The target is a tetratricopeptide repeat protein from Bacillota, or possibly one domain of it. The site is a helical surface that mixes aromatic side chains with small alanines and a few charges.

Target sequence: MTKEQFKEALVEKIGGTSFGDEIIEELTVDFDPQKYAQNAKDKLDDRTGAILGWAHKYYENGEYAKAAAEYEKACVVMKALEAIK

The starting design, a 92-residue minibinder, meets this surface mainly with its fourth helix, helped by its second helix and a loop.

Starting sequence: SKVEEAIEKVLENLDKPIIKIVRDLVKEVGEEKAAEVLERLLTEYPKEKGSEFVEKILALIKYVALRLGDYSVLPSEETIDIAKEEAEEADQ

Backbone model:
């Protein structure tokens, strides 16, 4: 798989929003044909943990709009994970 | 119906942690109907409940979509916009 093929797959799943485009850049900037899938999974797992931590905290503090925004980011990350074989 | 009963249970327990609300809802109606219950809350109650309620339900829906791995249950932007507009009327 080439860097361009990997980027195209990500754009198909999560492209078109500011956060989705940020994730695409983060996953493709250091593309390695042998390690890209594992590197992407590792980065997305770290992102998921941080996002869910903030989302739950915002919700418990009554900041529901912020919590919803963080849960939405988590959905984008999970869609990206689905794009990675 | 189970869906109507679940709607009332969610309304009664909105002060609970989000993880517990969703866990109890899924136990009550199953994964498929959990999203239906929350969508109905988002469409039928904003005029009565107001903006804080709508933001709570949006958080719940997004968490359910994440938990299910099924993002087709997320409401359209039009649905969200309507709910927010109706809730603002109730806030007055």
């Amino acid at each position: 798989m080439t860097k361009e093929q990997f980027k195209e797959a990500l754009v198909e799943k999560i492209g078109g929003t500011s956060f989705g485009d940020e994730i695409i850049e983060e996953l493709t900037v250091d593309f390695d044909p042998q390690k890209y899938a594992q590197n992407a999974k590792d980065k997305l797992d770290d992102r998921t943990g941080a996002i869910l931590g903030w989302a739950h905290k915002y919700y418990e503090n009554g900041e529901y709009a912020k919590a919803a925004a963080e849960y939405e980011k988590a959905c984008v990350v999970m869609k990206a994970l689905e794009a990675i074989k | 119906s189970k869906v109507e009963e679940a709607i009332e249970k969610v309304l009664e327990n909105l002060d609970k942690p989000i993880i517990k609300i969703v866990r109890d809802l899924v136990k009550e109606v199953g994964e498929e109907k959990a999203a239906e219950v929350l969508e109905r809350l988002l469409t039928e109650y904003p005029k009565e409940k107001g903006s804080e309620f709508v933001e709570k339900i949006l958080a719940l829906i997004k968490y359910v979509a994440l938990r299910l791995g099924d993002y087709s249950v997320l409401p359209s932007e039009e649905t969200i916009d309507i709910a927010k507009e109706e809730a603002e009327e109730a806030d007055q």

Every structure and every effect on binding here is computed, not measured. Each variant mutates the binder and is compared with the working design, the best one so far.

Where is the variant with Ile19→Arg and Tyr63→Lys predicted to land relative to the starting design? Far below it. Binder Ile19 and Tyr63 both lie against target His56, with Tyr63 also reaching target Tyr71, but the variant has no reliable bound structure. Positive charges may suit these rings poorly, though the mutations cannot be judged separately.

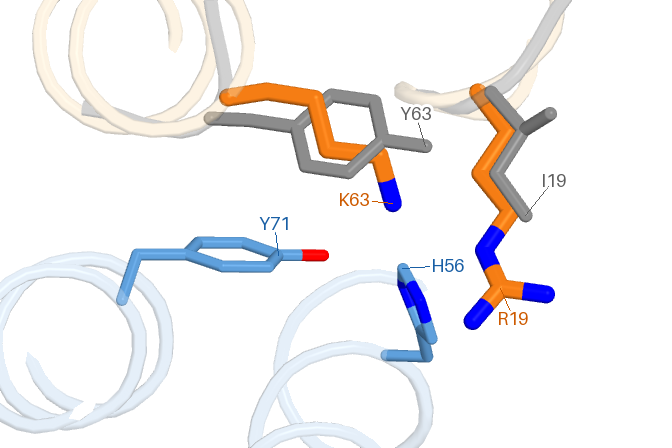
Ile19→Arg and Tyr63→Lys overlaid on the earlier pose near target His56 and Tyr71, with old side chains gray, new ones orange and target residues blue. Dashes in these pictures mark polar contacts in a single prediction; only those that persist from model to model count as bonds in the text.

Is predicted binding stronger or weaker with Glu55→Trp? Much weaker. Glu55, on the binder's fourth helix, rests against target Tyr64 and Ala65. With tryptophan the model cannot place the binder with confidence, perhaps because the rigid double ring needs too much room.

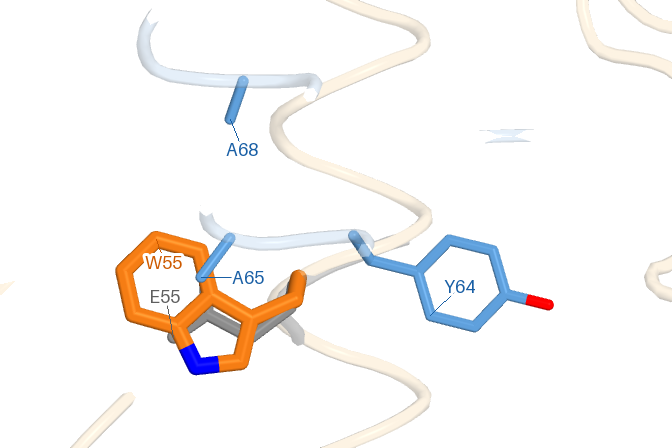
Glu55→Trp overlaid on the earlier pose beside target Tyr64, Ala65 and Ala68.

Does predicted binding survive Ile18→Val intact? No, it weakens sharply. From the binder's second helix, Ile18 touches target Tyr59 and Tyr71. Valine is only one carbon smaller, yet the bound position becomes uncertain, suggesting that reach matters here.

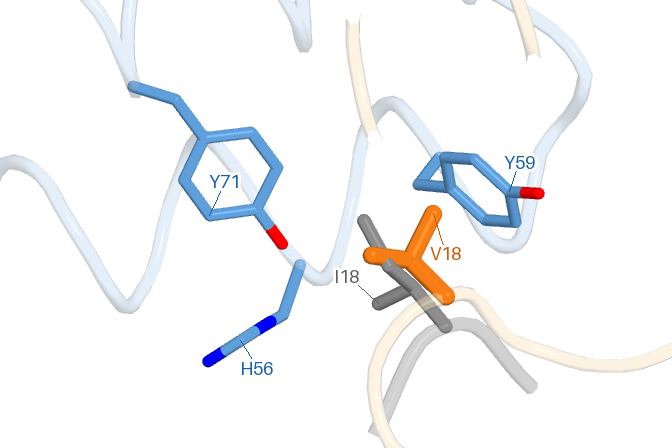
Ile18→Val overlaid on the earlier pose near target His56, Tyr59 and Tyr71.

Where does Tyr63→Met fall against the working design? Far below it in the prediction. Methionine replaces the fourth-helix ring that meets target His56 and Tyr71, and no dependable complex emerges. A flexible hydrophobic chain seems a poor stand-in.

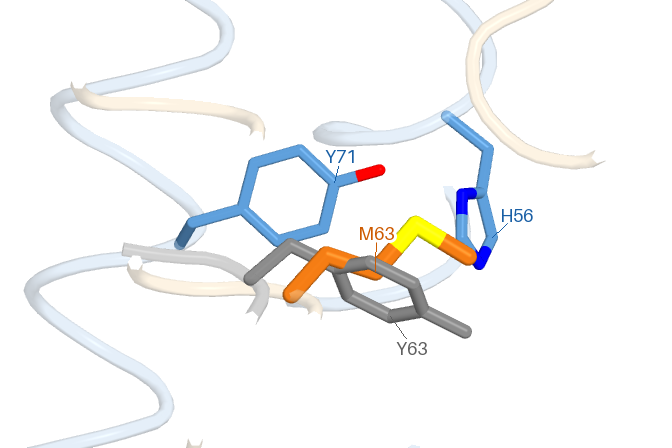
Tyr63→Met with target His56 and Tyr71.

Should we expect stronger or weaker binding from Tyr63→Phe? Much weaker. Phenylalanine keeps the ring that faces target His56 and Tyr71, but the binder's placement is again unresolved. The missing hydroxyl may matter, although tyrosine's contacts show no hydrogen bond to explain why.

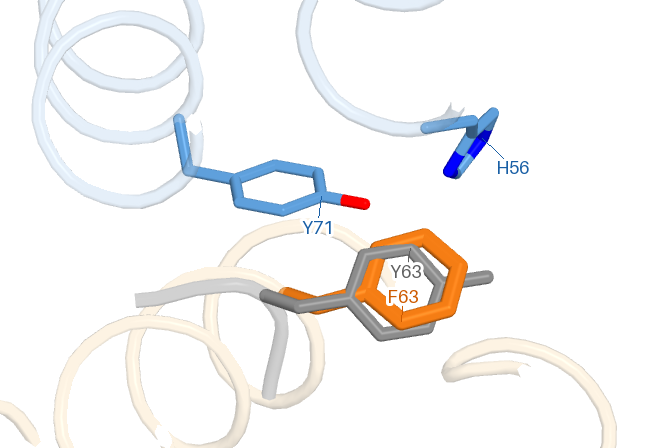
Tyr63→Phe with target His56 and Tyr71.

Does modelled binding hold up under Lys16→Met and Lys56→Leu? No, it drops steeply. In the binder, loop residue Lys16 grazes target Tyr59, and fourth-helix Lys56 leans on target Tyr64. Removing both charges leaves no trustworthy complex, and either mutation could be responsible.

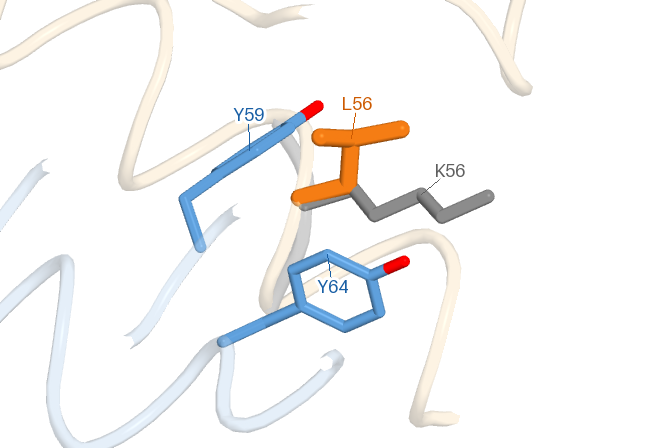
Lys56→Leu overlaid on the earlier pose near target Tyr59 and Tyr64.

Where does the prediction put Ile18→Leu relative to the working design? Above it. Leucine touches the same target residues as isoleucine, Tyr59 and Tyr71, so the contacts alone do not explain the gain. It branches farther from the backbone than isoleucine or valine, which may fit those rings better. This variant becomes the working design.

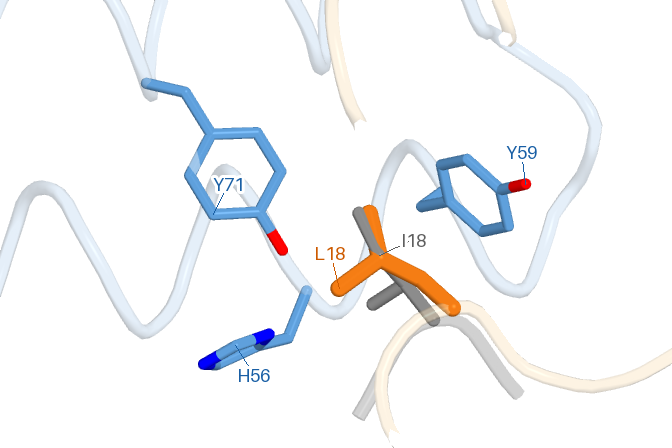
Ile18→Leu with target His56, Tyr59 and Tyr71.

Is binding predicted to be stronger or weaker with Tyr63→Asp and Tyr71→Trp? Much weaker. Binder Tyr63 now rests on target Tyr71, while the binder's own Tyr71, in a loop, covers target Cys75, Met78 and Lys79. The variant finds no convincing placement. A charge against the target's ring or extra bulk in the loop could each be costly.

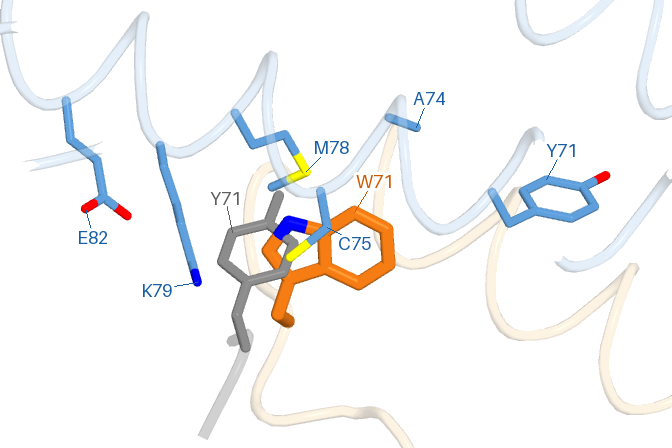
Binder Tyr71→Trp with target Tyr71, Ala74, Cys75, Met78, Lys79 and Glu82.

Does computed binding come through Leu14→Phe and Leu58→Met intact? No, it weakens. Binder loop residue Leu14 brushes target Tyr59, a contact phenylalanine does not sustain, while position 58 on the fourth helix skims target Ala68 before and after. Binder Lys56 gains target Tyr59, but binder Ala59 and Lys62 lose target Tyr71. The pair may shift the helix away from that ring.

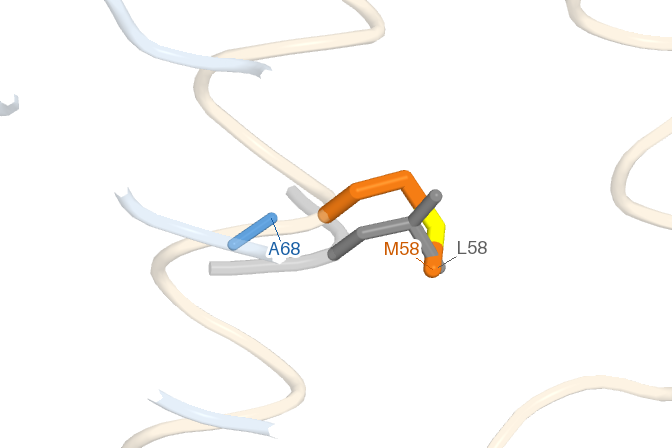
Leu58→Met beside target Ala68.

Where is Glu52→Tyr expected to land against the working design? Far below it. Glu52, on the binder's fourth helix, lies against target Tyr64. Two tyrosines could in principle stack, but the model settles on no clear arrangement, so the ring's bulk or the lost charge may be the trouble.

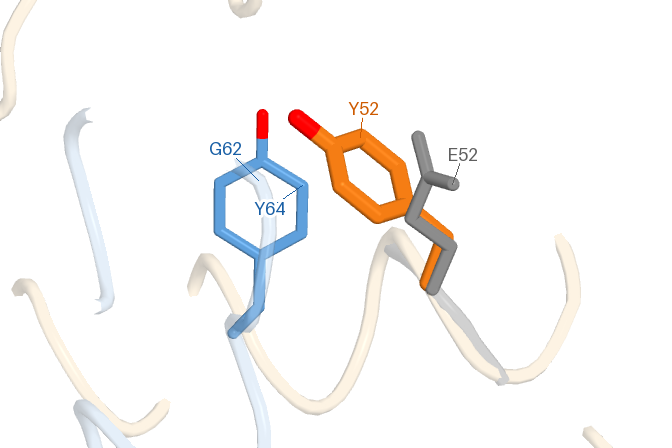
Glu52→Tyr overlaid on the earlier pose near target Gly62 and Tyr64.

Is modelled binding stronger or weaker when Glu52→Tyr comes with Leu74→Ile? Much weaker. Besides altering the contact with target Tyr64, this variant changes a binder loop residue that lightly touches target Cys75. The complex is again uncertain. Since Glu52→Tyr does that alone, we learn only that Leu74→Ile does not rescue it.

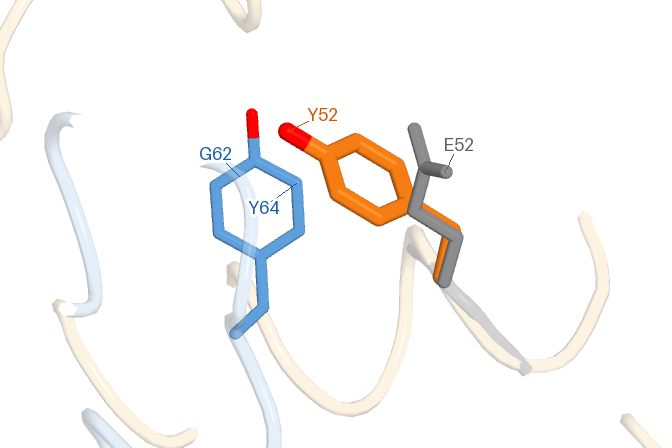
Glu52→Tyr, from the double mutant, overlaid on the earlier pose near target Gly62 and Tyr64.

Does predicted binding survive Leu14→Ile intact? No, it weakens. Both side chains only graze target Tyr59, so the contacts offer no explanation. Branching nearer the backbone might disturb the binder's loop.

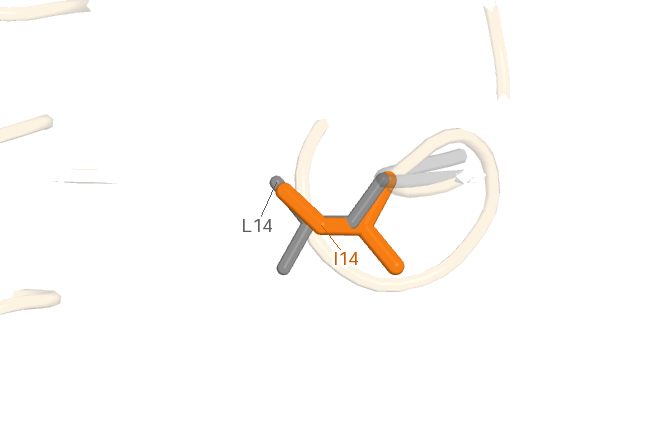
Leu14→Ile, with no target residue close enough to be drawn.

Where does the model place Ala35→Ile with Lys62→Tyr relative to the working design? Far above it. On the binder's fourth helix, Lys62 touches target Tyr71 and forms a salt bridge with target Glu72. Tyrosine gives up the bridge but keeps both neighbors and adds target Ala68 and Cys75, so its broad ring plausibly covers this patch better. Position 35, on the binder's third helix, has no lasting target contact before or after, though it could contribute through the fold. Neither mutation is tested alone, and both enter the working design.

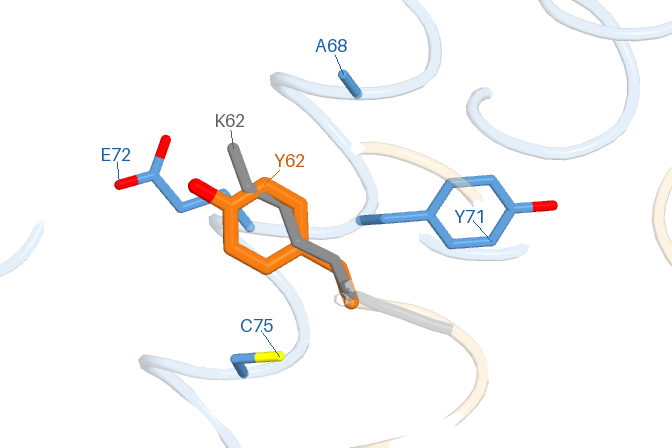
Lys62→Tyr with target Ala68, Tyr71, Glu72 and Cys75.

Is predicted binding stronger or weaker after Leu66→Ala? Much weaker. Leu66, on the binder's fourth helix, spans target Ala74 and Cys75, whereas alanine reaches only Ala74. Binder Tyr71 also loses target Glu82, although binder Ile19 regains target His56. The short side chain probably leaves a hydrophobic patch underfilled.

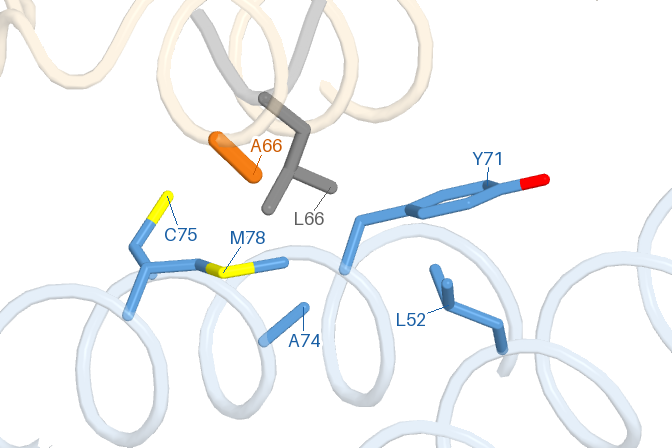
Leu66→Ala with target Leu52, Tyr71, Ala74, Cys75 and Met78.

Does computed binding withstand Leu14→Glu and Tyr63→Asn? No, it weakens. In the binder, Glu14 brushes target Tyr59 as leucine does, and Asn63 keeps tyrosine's contact with target Tyr71. With the partners unchanged, the contacts do not reveal which mutation causes the loss.

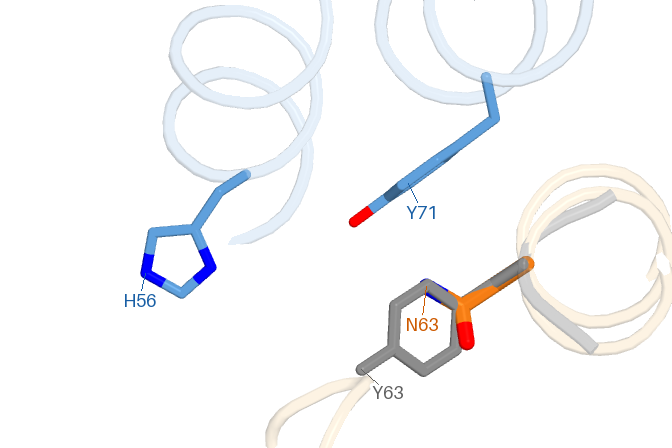
Tyr63→Asn with target His56 and Tyr71.

Where is Tyr63→Leu predicted to land relative to the working design? Far below it. Binder Tyr63 sits firmly against target Tyr71, which leucine hardly reaches. Together with methionine and phenylalanine, this suggests that hydrophobicity alone is not enough at this position.

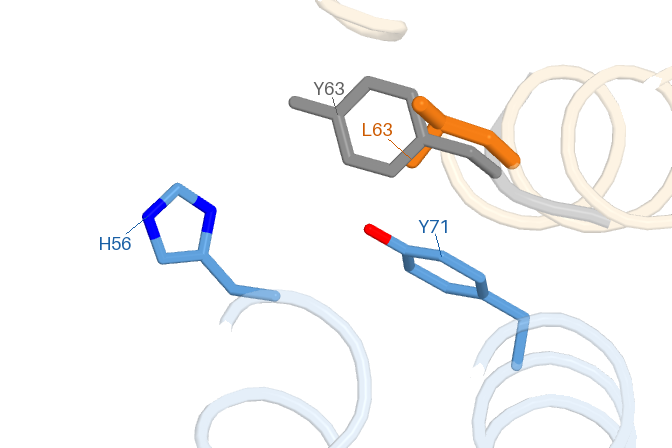
Tyr63→Leu with target His56 and Tyr71.

The best design overall carries Ile18→Leu, Ala35→Ile and Lys62→Tyr. It is predicted to bind far better than the starting design, with a confidently modelled interface.

Final sequence: SKVEEAIEKVLENLDKPLIKIVRDLVKEVGEEKAIEVLERLLTEYPKEKGSEFVEKILALIYYVALRLGDYSVLPSEETIDIAKEEAEEADQ

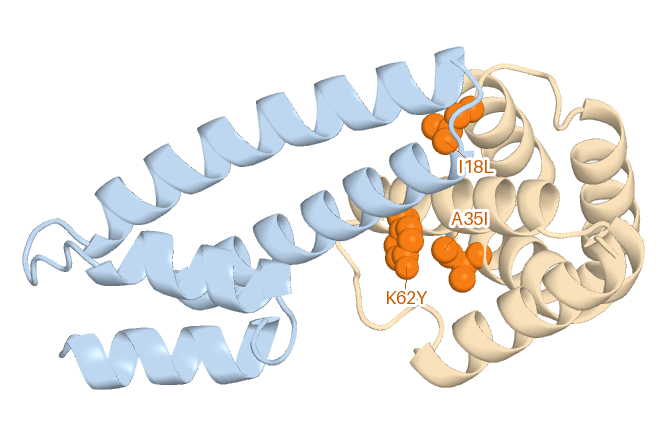
The whole final complex, with the target pale blue, the binder pale orange and side chains that differ from the start as orange spheres.

The predictions favor a binder that surrounds target Tyr71 with closely fitting side chains. Binder position 18 prefers leucine to isoleucine or valine, while the small Ala59 sits against target Tyr59, Ala68 and Tyr71. At binder position 62, tyrosine covering target Ala68 through Cys75 is favored, at least alongside Ile35, and the salt bridge appears dispensable. Binder position 63 wants tyrosine, since every variant replacing it fares worse, even with phenylalanine.

On one flank, the predictions favor the reach of binder Leu66 across target Ala74 and Cys75, with binder Tyr71 and Leu74 extending the cover around Cys75. On the other, they favor keeping binder Glu52, Glu55 and Lys56 against target Tyr64, though Lys56 is changed only in a pair. They argue against large aromatic rings at binder positions 52 and 55, shorter side chains at 18 and 66, and replacing Leu14, however light its contact with the target.